Client: The target is an FeS cluster biogenesis domain-containing protein from Bacillaceae: MNIHITEQAASKLADRLEEGKHLKLYYDTEGCGCGVNGIPVLWITDQMSPDDIEIQTNAMPVVVEKSQMVFYADQLTIDASGSNYYRLSSPGEILNGRMNIINHS

The starting design is a 72-residue minibinder: GPPEEDMRYYRTVKMMVRFLEENPDPEDKEYVHYFPILKRMKAFFEEEGRIPELPKELVAFFERYYRRVLAQ

The predicted pose of the binder on its target:
């Protein structure tokens, strides 16, 4: 899995990340907390699960649960989407055009 | 989770993969999106002995697809 973070997204995410926090890409199978079932969201969290792995990117690391990697393509891009949202895409497909970011501790 | 629950998801995913292999529709955007996910879920269980929960949207896709195929 490779994740590219655009310059605009990286700048906005850096403003959100505090020391001791992780940026996590999470696939919400039950639809809790974000109003849309079975879609990706971003978490800012200080917790790591046993299944979590850290993906190195061109910007900050992104944490993903290994079992949830099945829900994504091998190549992913995180871009900015308006003032408070992000866009997750793969080549030729928008996976979530208004991806939320939430604090989850 | 318990081996029993994972085995139930695995059996369901295997059935869905087989049905989609036998009834392809490469012009259906949902088929193109969800079929690869199901194949990766099946392969993950076969390699790791565990499987993530089926997303509700994936189950809903399969139900609509199944009904459409049967109506043909």
């Amino acid at each position: 899995m490779n994740i590219h973070i655009t310059e605009q997204a990286a700048s906005k995410l850096a403003d959100r990340l505090e020391e001791g926090k992780h940026l996590k890409l999470y696939y919400d199978t039950e639809g809790c907390g974000c109003g849309v079932n079975g879609i990706p969201v971003l978490w800012i969290t200080d917790q790591m699960s046993p299944d979590d792995i850290e993906i190195q990117t061109n910007a900050m690391p992104v944490v993903v649960e290994k079992s949830q990697m099945v829900f994504y393509a091998d190549q992913l891009t995180i871009d900015a989407s308006g003032s408070n949202y992000y866009r997750l895409s793969s080549p030729g497909e928008i996976l979530n055009g208004r991806m939320n970011i939430i604090n989850h501790s | 989770g318990p081996p029993e629950e994972d085995m139930r998801y695995y059996r369901t995913v295997k059935m869905m993969v087989r049905f989609l292999e036998e009834n392809p529709d490469p012009e259906d955007k949902e088929y193109v999106h969800y079929f690869p996910i199901l194949k990766r879920m099946k392969a993950f269980f076969e390699e790791e002995g565990r499987i993530p929960e089926l997303p509700k949207e994936l189950v809903a896709f399969f139900e609509r697809y199944y009904r459409r195929v049967l109506a043909q």

How does it sit on the target?

Consultant: It has no reliable placement. All structures here are modelled, so every effect on binding is a prediction, not a measurement. Each variant carries one binder substitution and is compared with the template, the best design so far.

Client: Does R50K, at a loop arginine with no assignable contacts, outperform the template?

Consultant: No, it is predicted to underperform. Lysine keeps the charge, but neither design docks clearly enough to explain the drop.

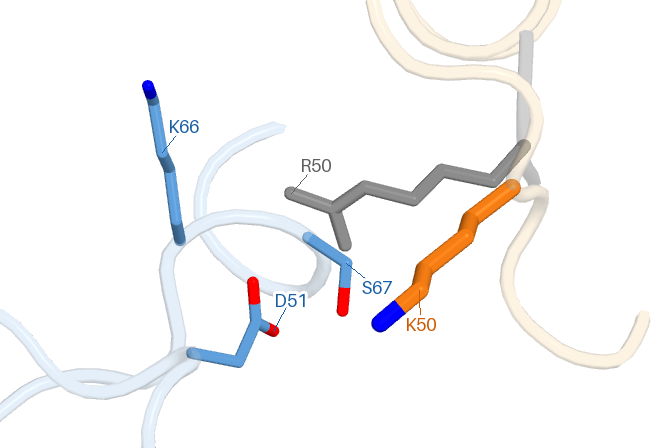
R50K near target Asp51, Lys66 and Ser67, with the old side chain gray, the new one orange and target residues blue. Each close-up shows one of several predicted models, with close polar atoms joined by dashes; the discussion ignores those that don't recur across predictions.

Client: What verdict would you give R40V, in helix 2, where the arginine's partners are unknown?

Consultant: Unfavourable; predicted binding goes down. Valine is less suited to helices, which may matter, but the placement stays uncertain.

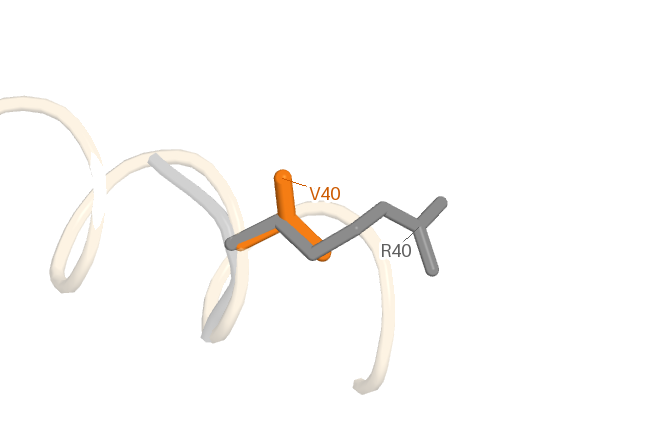
R40V, with no target residue close enough to draw.

Client: Binder Phe44, in the same helix, has no defined contacts either. How does F44S look?

Consultant: Poor; modelled binding deteriorates. Serine gives up a large hydrophobic ring, though no dependable pose shows what that costs.

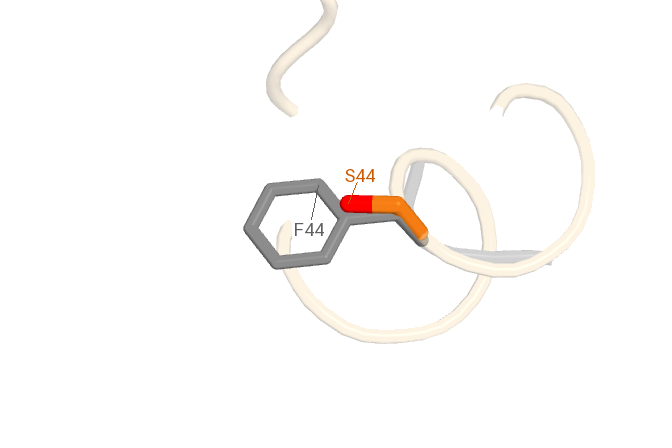
F44S, with no target residue nearby.

Client: Does R40W, putting a bulky aromatic at position 40, cost us anything?

Consultant: Yes, some predicted binding is lost. The binder remains unplaced, so contacts offer no explanation.

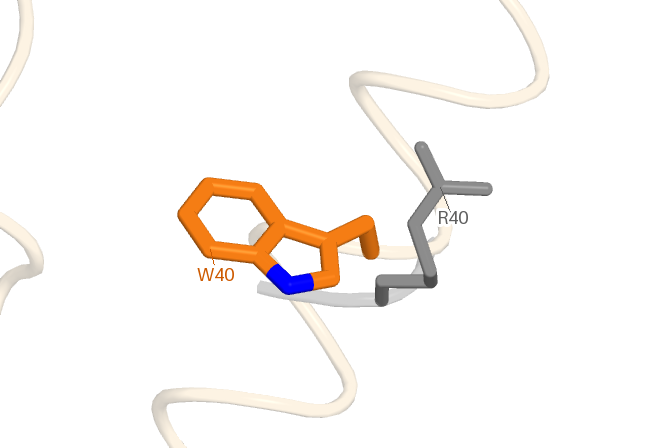
R40W, with no target residue in drawing range.

Client: E48D shortens a helix 2 glutamate with no known partner. Does it beat the template?

Consultant: No, it is expected to bind less well. Docking is still unresolved; aspartate's weaker helix preference might contribute.

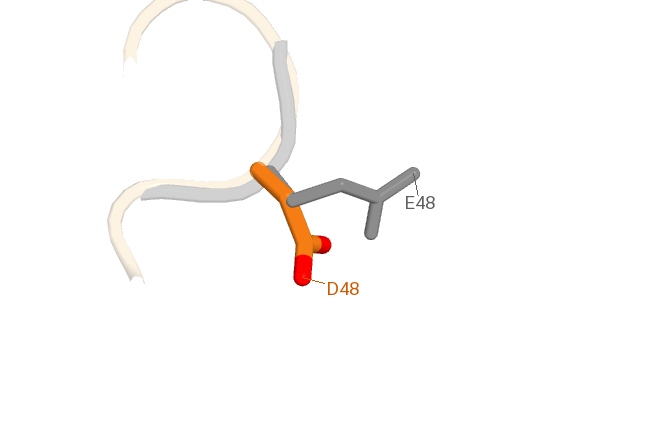
E48D, without neighbouring target residues.

Client: What is your verdict on P3S, at an N-terminal loop proline without defined contacts?

Consultant: Favourable; predicted binding goes up greatly, and this becomes the template. The binder now has a clear pose, yet its Ser3 makes no lasting target contact. The effect may be indirect, perhaps through a more flexible terminus.

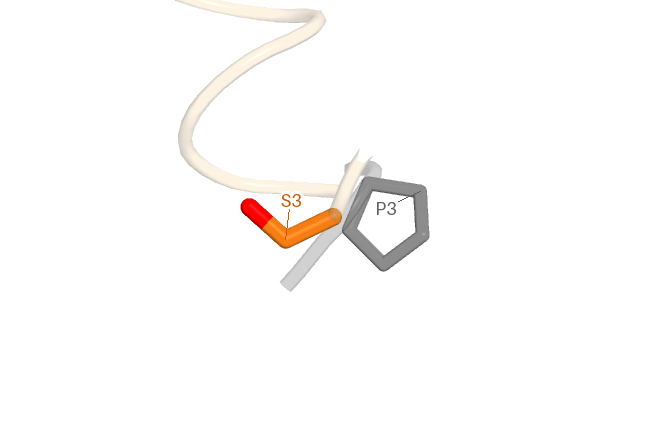
P3S, with no target residue nearby.

Client: In that pose, binder Arg40 lies against target Val70 and hydrogen-bonds to the backbone of Val70 and Tyr72. How does R40F look?

Consultant: Very poor; computed binding deteriorates sharply, and the placement becomes uncertain. Phenylalanine's side chain cannot donate those hydrogen bonds, which probably anchor the helix.

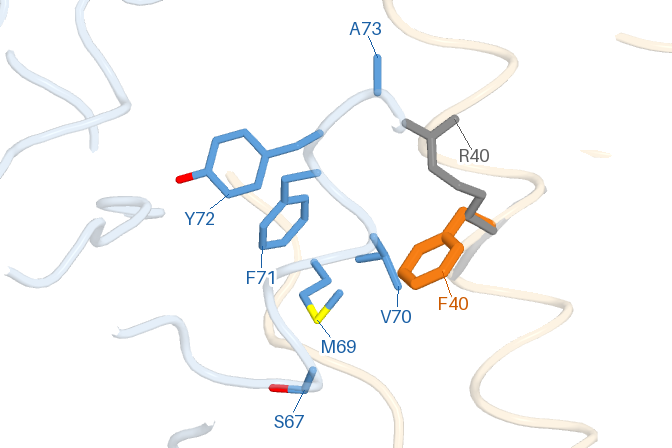
R40F beside target Val70, Phe71 and Tyr72.

Client: Does R40Y, offering a hydroxyl to that same stretch of backbone, cost us anything?

Consultant: Yes, much predicted binding is lost, along with the defined pose. One hydroxyl on a rigid ring apparently cannot replace arginine's flexible reach and multiple donors.

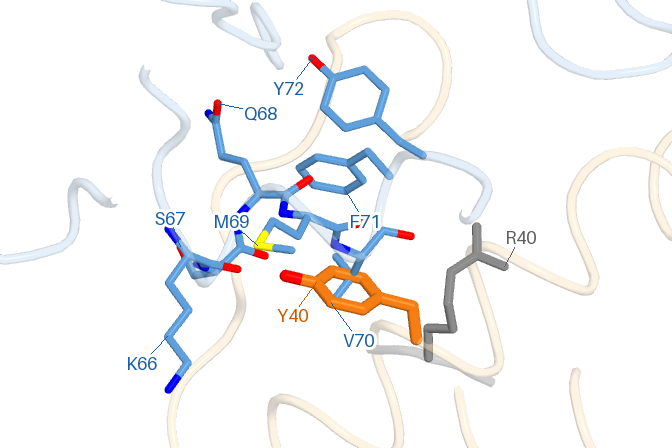
R40Y beside target Met69, Val70, Phe71 and Tyr72.

Client: Binder Glu57, in helix 3, hydrogen-bonds to target Tyr27. Does E57S outperform the template?

Consultant: Yes, it is predicted to outperform, and it joins P3S in the template. Ser57 holds no consistent target contact in this variant, so contacts do not explain the gain. A smaller, uncharged residue may simply fit more easily.

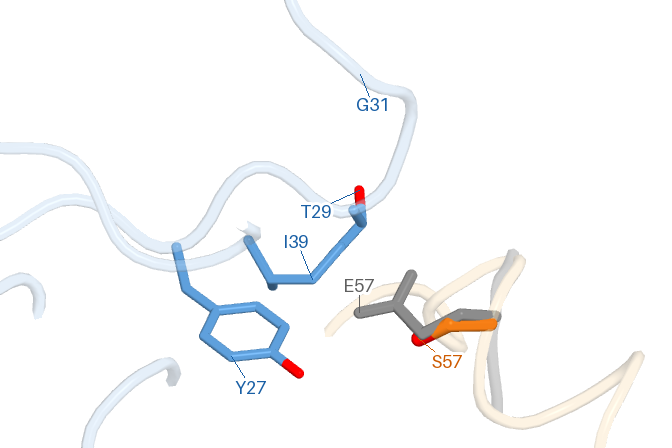
E57S near target Tyr27, Thr29, Gly31 and Ile39.

Client: Binder Pro55, in the loop before helix 3, nestles against target Tyr27, Thr29 and Phe71. Your verdict on P55M?

Consultant: Unfavourable; modelled binding goes down. The binder shifts, and Met55 meets target Ser67 and Val70 instead. Binder Tyr34 gains contact with target Val36, and binder Leu54 with target Gln68 and Phe71. However, binder His33 loses its hydrogen bond and packing with target Glu93, and binder Ile37 leaves target Phe71. Compact, rigid proline probably holds the better arrangement.

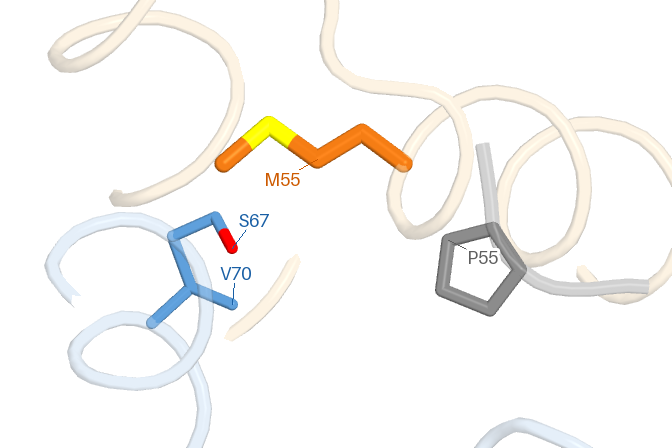
P55M beside target Ser67 and Val70.

Client: Binder Arg40 still grips the target backbone at Val70 and Tyr72. How does R40F look now that Ser57 is present?

Consultant: Poor again; predicted binding deteriorates steeply, with no trustworthy pose. Hydrophobic bulk seems no substitute for those hydrogen bonds in either background.

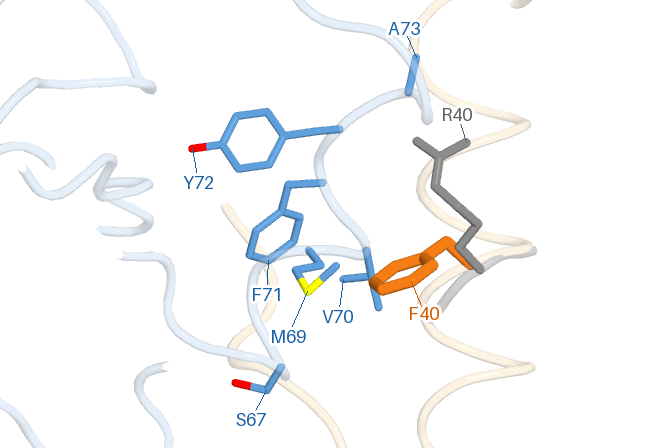
R40F near target Val70, Phe71, Tyr72 and Ala73.

Client: Does P55Q cost us anything, where the proline meets target Tyr27, Thr29 and Phe71?

Consultant: Yes, a great deal of predicted binding, and the binder no longer docks convincingly. Flexible, polar glutamine probably suits this largely aromatic patch even less than methionine does.

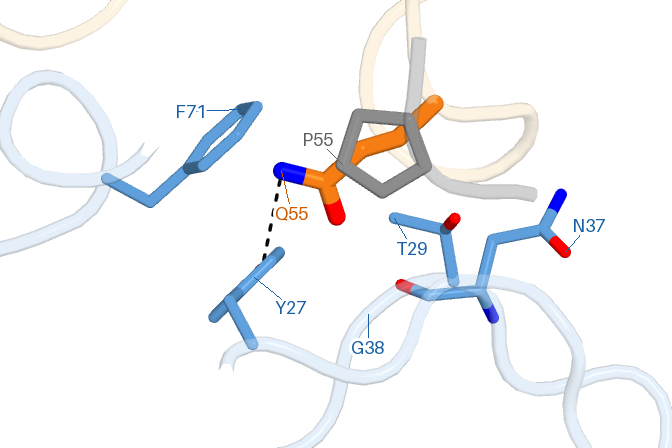
P55Q among target Tyr27, Thr29 and Phe71.

Client: Binder Lys56, in helix 3, rests against target Glu30 in a salt bridge and shares a backbone-to-backbone hydrogen bond with target Thr29. Does K56L outperform the template?

Consultant: No, it is predicted to underperform badly. Leu56 keeps no stable target contact. Losing the charge pair may loosen this segment enough to break the backbone bond too.

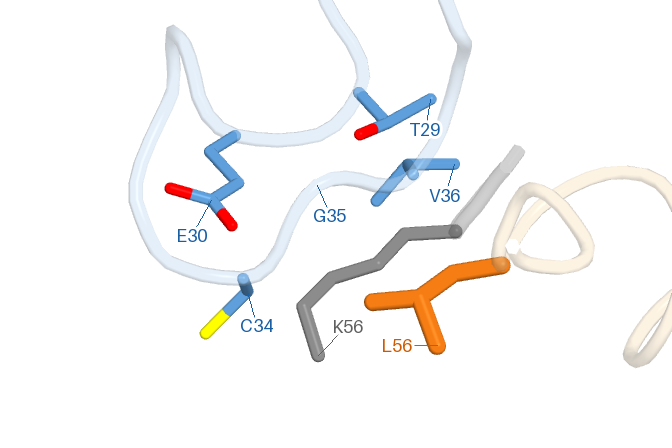
K56L near target Thr29, Glu30 and Val36.

Client: Binder Glu48 forms a salt bridge with target Lys66. What verdict would you give E48P?

Consultant: Strongly unfavourable; expected binding falls a long way, and the pose is unresolved. Proline removes the charge and may distort the end of helix 2; this variant cannot separate those effects.

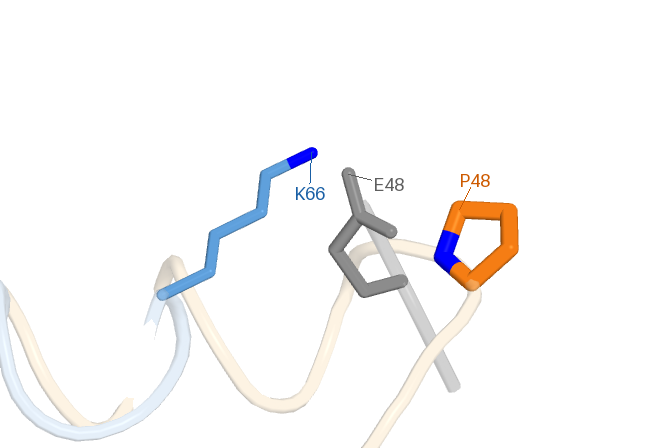
E48P beside target Lys66.

Client: Binder Asp28 sits in a loop with no persistent target contact. How does D28N look?

Consultant: Promising: predicted binding improves, and the template takes it on. Asn28 has no regular partner on the target either. Removing a negative charge might help against an acidic target, but that is conjecture.

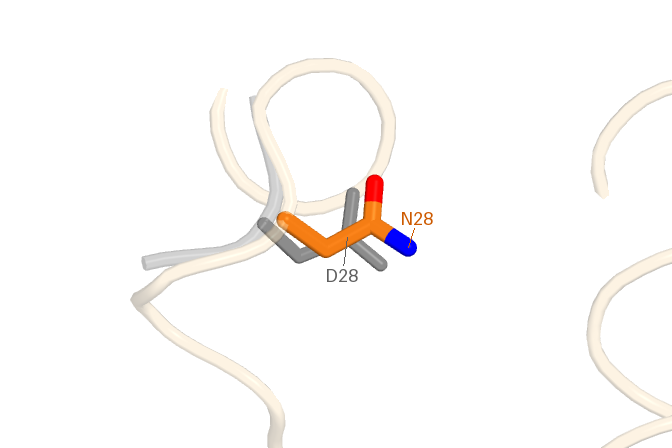
D28N, with no target residue close enough to draw.

Client: Binder Ile37, in helix 2, leans on target Phe71. Does I37M cost us anything?

Consultant: Yes, some computed binding is lost. Met37 still touches the same ring, so the contacts leave this unexplained. Branched isoleucine may fit more snugly than flexible methionine.

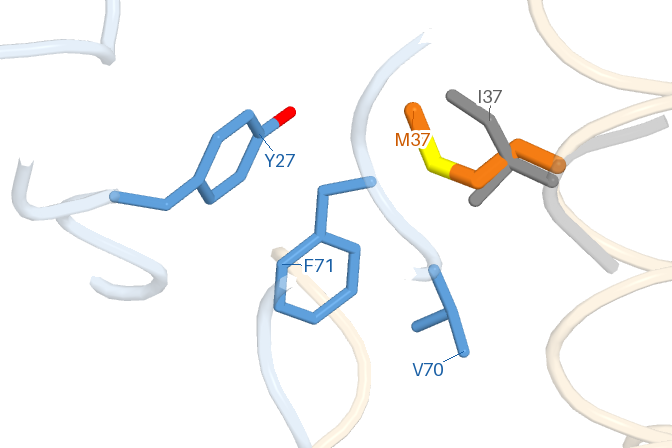
I37M near target Tyr27, Val70 and Phe71.

Client: Binder Phe44 covers target Lys66, Ser67 and Val70. Does F44N outperform the template?

Consultant: No, its predicted binding is far weaker, and it has no clear placement. Small, polar asparagine probably cannot cover the target helix as the ring does, which also fits the decline with serine.

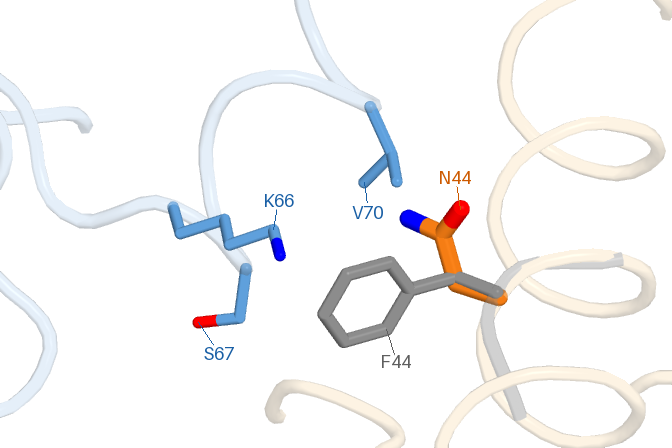
F44N beside target Lys66, Ser67 and Val70.

Client: Which design ranks highest overall?

Consultant: The one carrying P3S, D28N and E57S, predicted to bind far better than the start, with a confidently modelled interface: GPSEEDMRYYRTVKMMVRFLEENPDPENKEYVHYFPILKRMKAFFEEEGRIPELPKSLVAFFERYYRRVLAQ

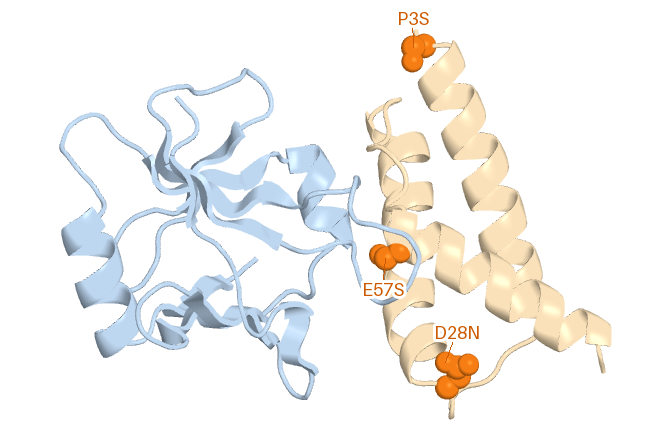
The whole final complex, with the target pale blue, the binder pale orange and the side chains changed by P3S, D28N and E57S as orange spheres.

Client: What does this target want from a binder?

Consultant: The predictions favour hydrophobic cover around target Val70 and Phe71, supplied by binder Ile37, Met41 and Phe44 on helix 2, and Pro52 and Pro55 in the following loop.

Polar anchors surround that patch. The models favour arginine at binder position 40 to bond with the target backbone, glutamate at 48 facing target Lys66, and lysine at 56 facing target Glu30. Binder His33 also hydrogen-bonds to target Glu93, and binder Arg50 pairs with target Asp51. Binder His33, Met41 and Pro52 are untested by substitution, as is Glu53, whose closeness to target Glu30 may be repulsive.

Small, neutral serine is preferred to glutamate at binder position 57; in the final model it touches target Asn37 and hydrogen-bonds to the backbone of target Gly38. Binder Ser3 and Asn28 appear to help indirectly.

On the binder, the predictions argue against aromatics or valine at 40, small polar residues at 44, aspartate or proline at 48, lysine at 50, leucine at 56, and longer, flexible side chains at 37 or 55.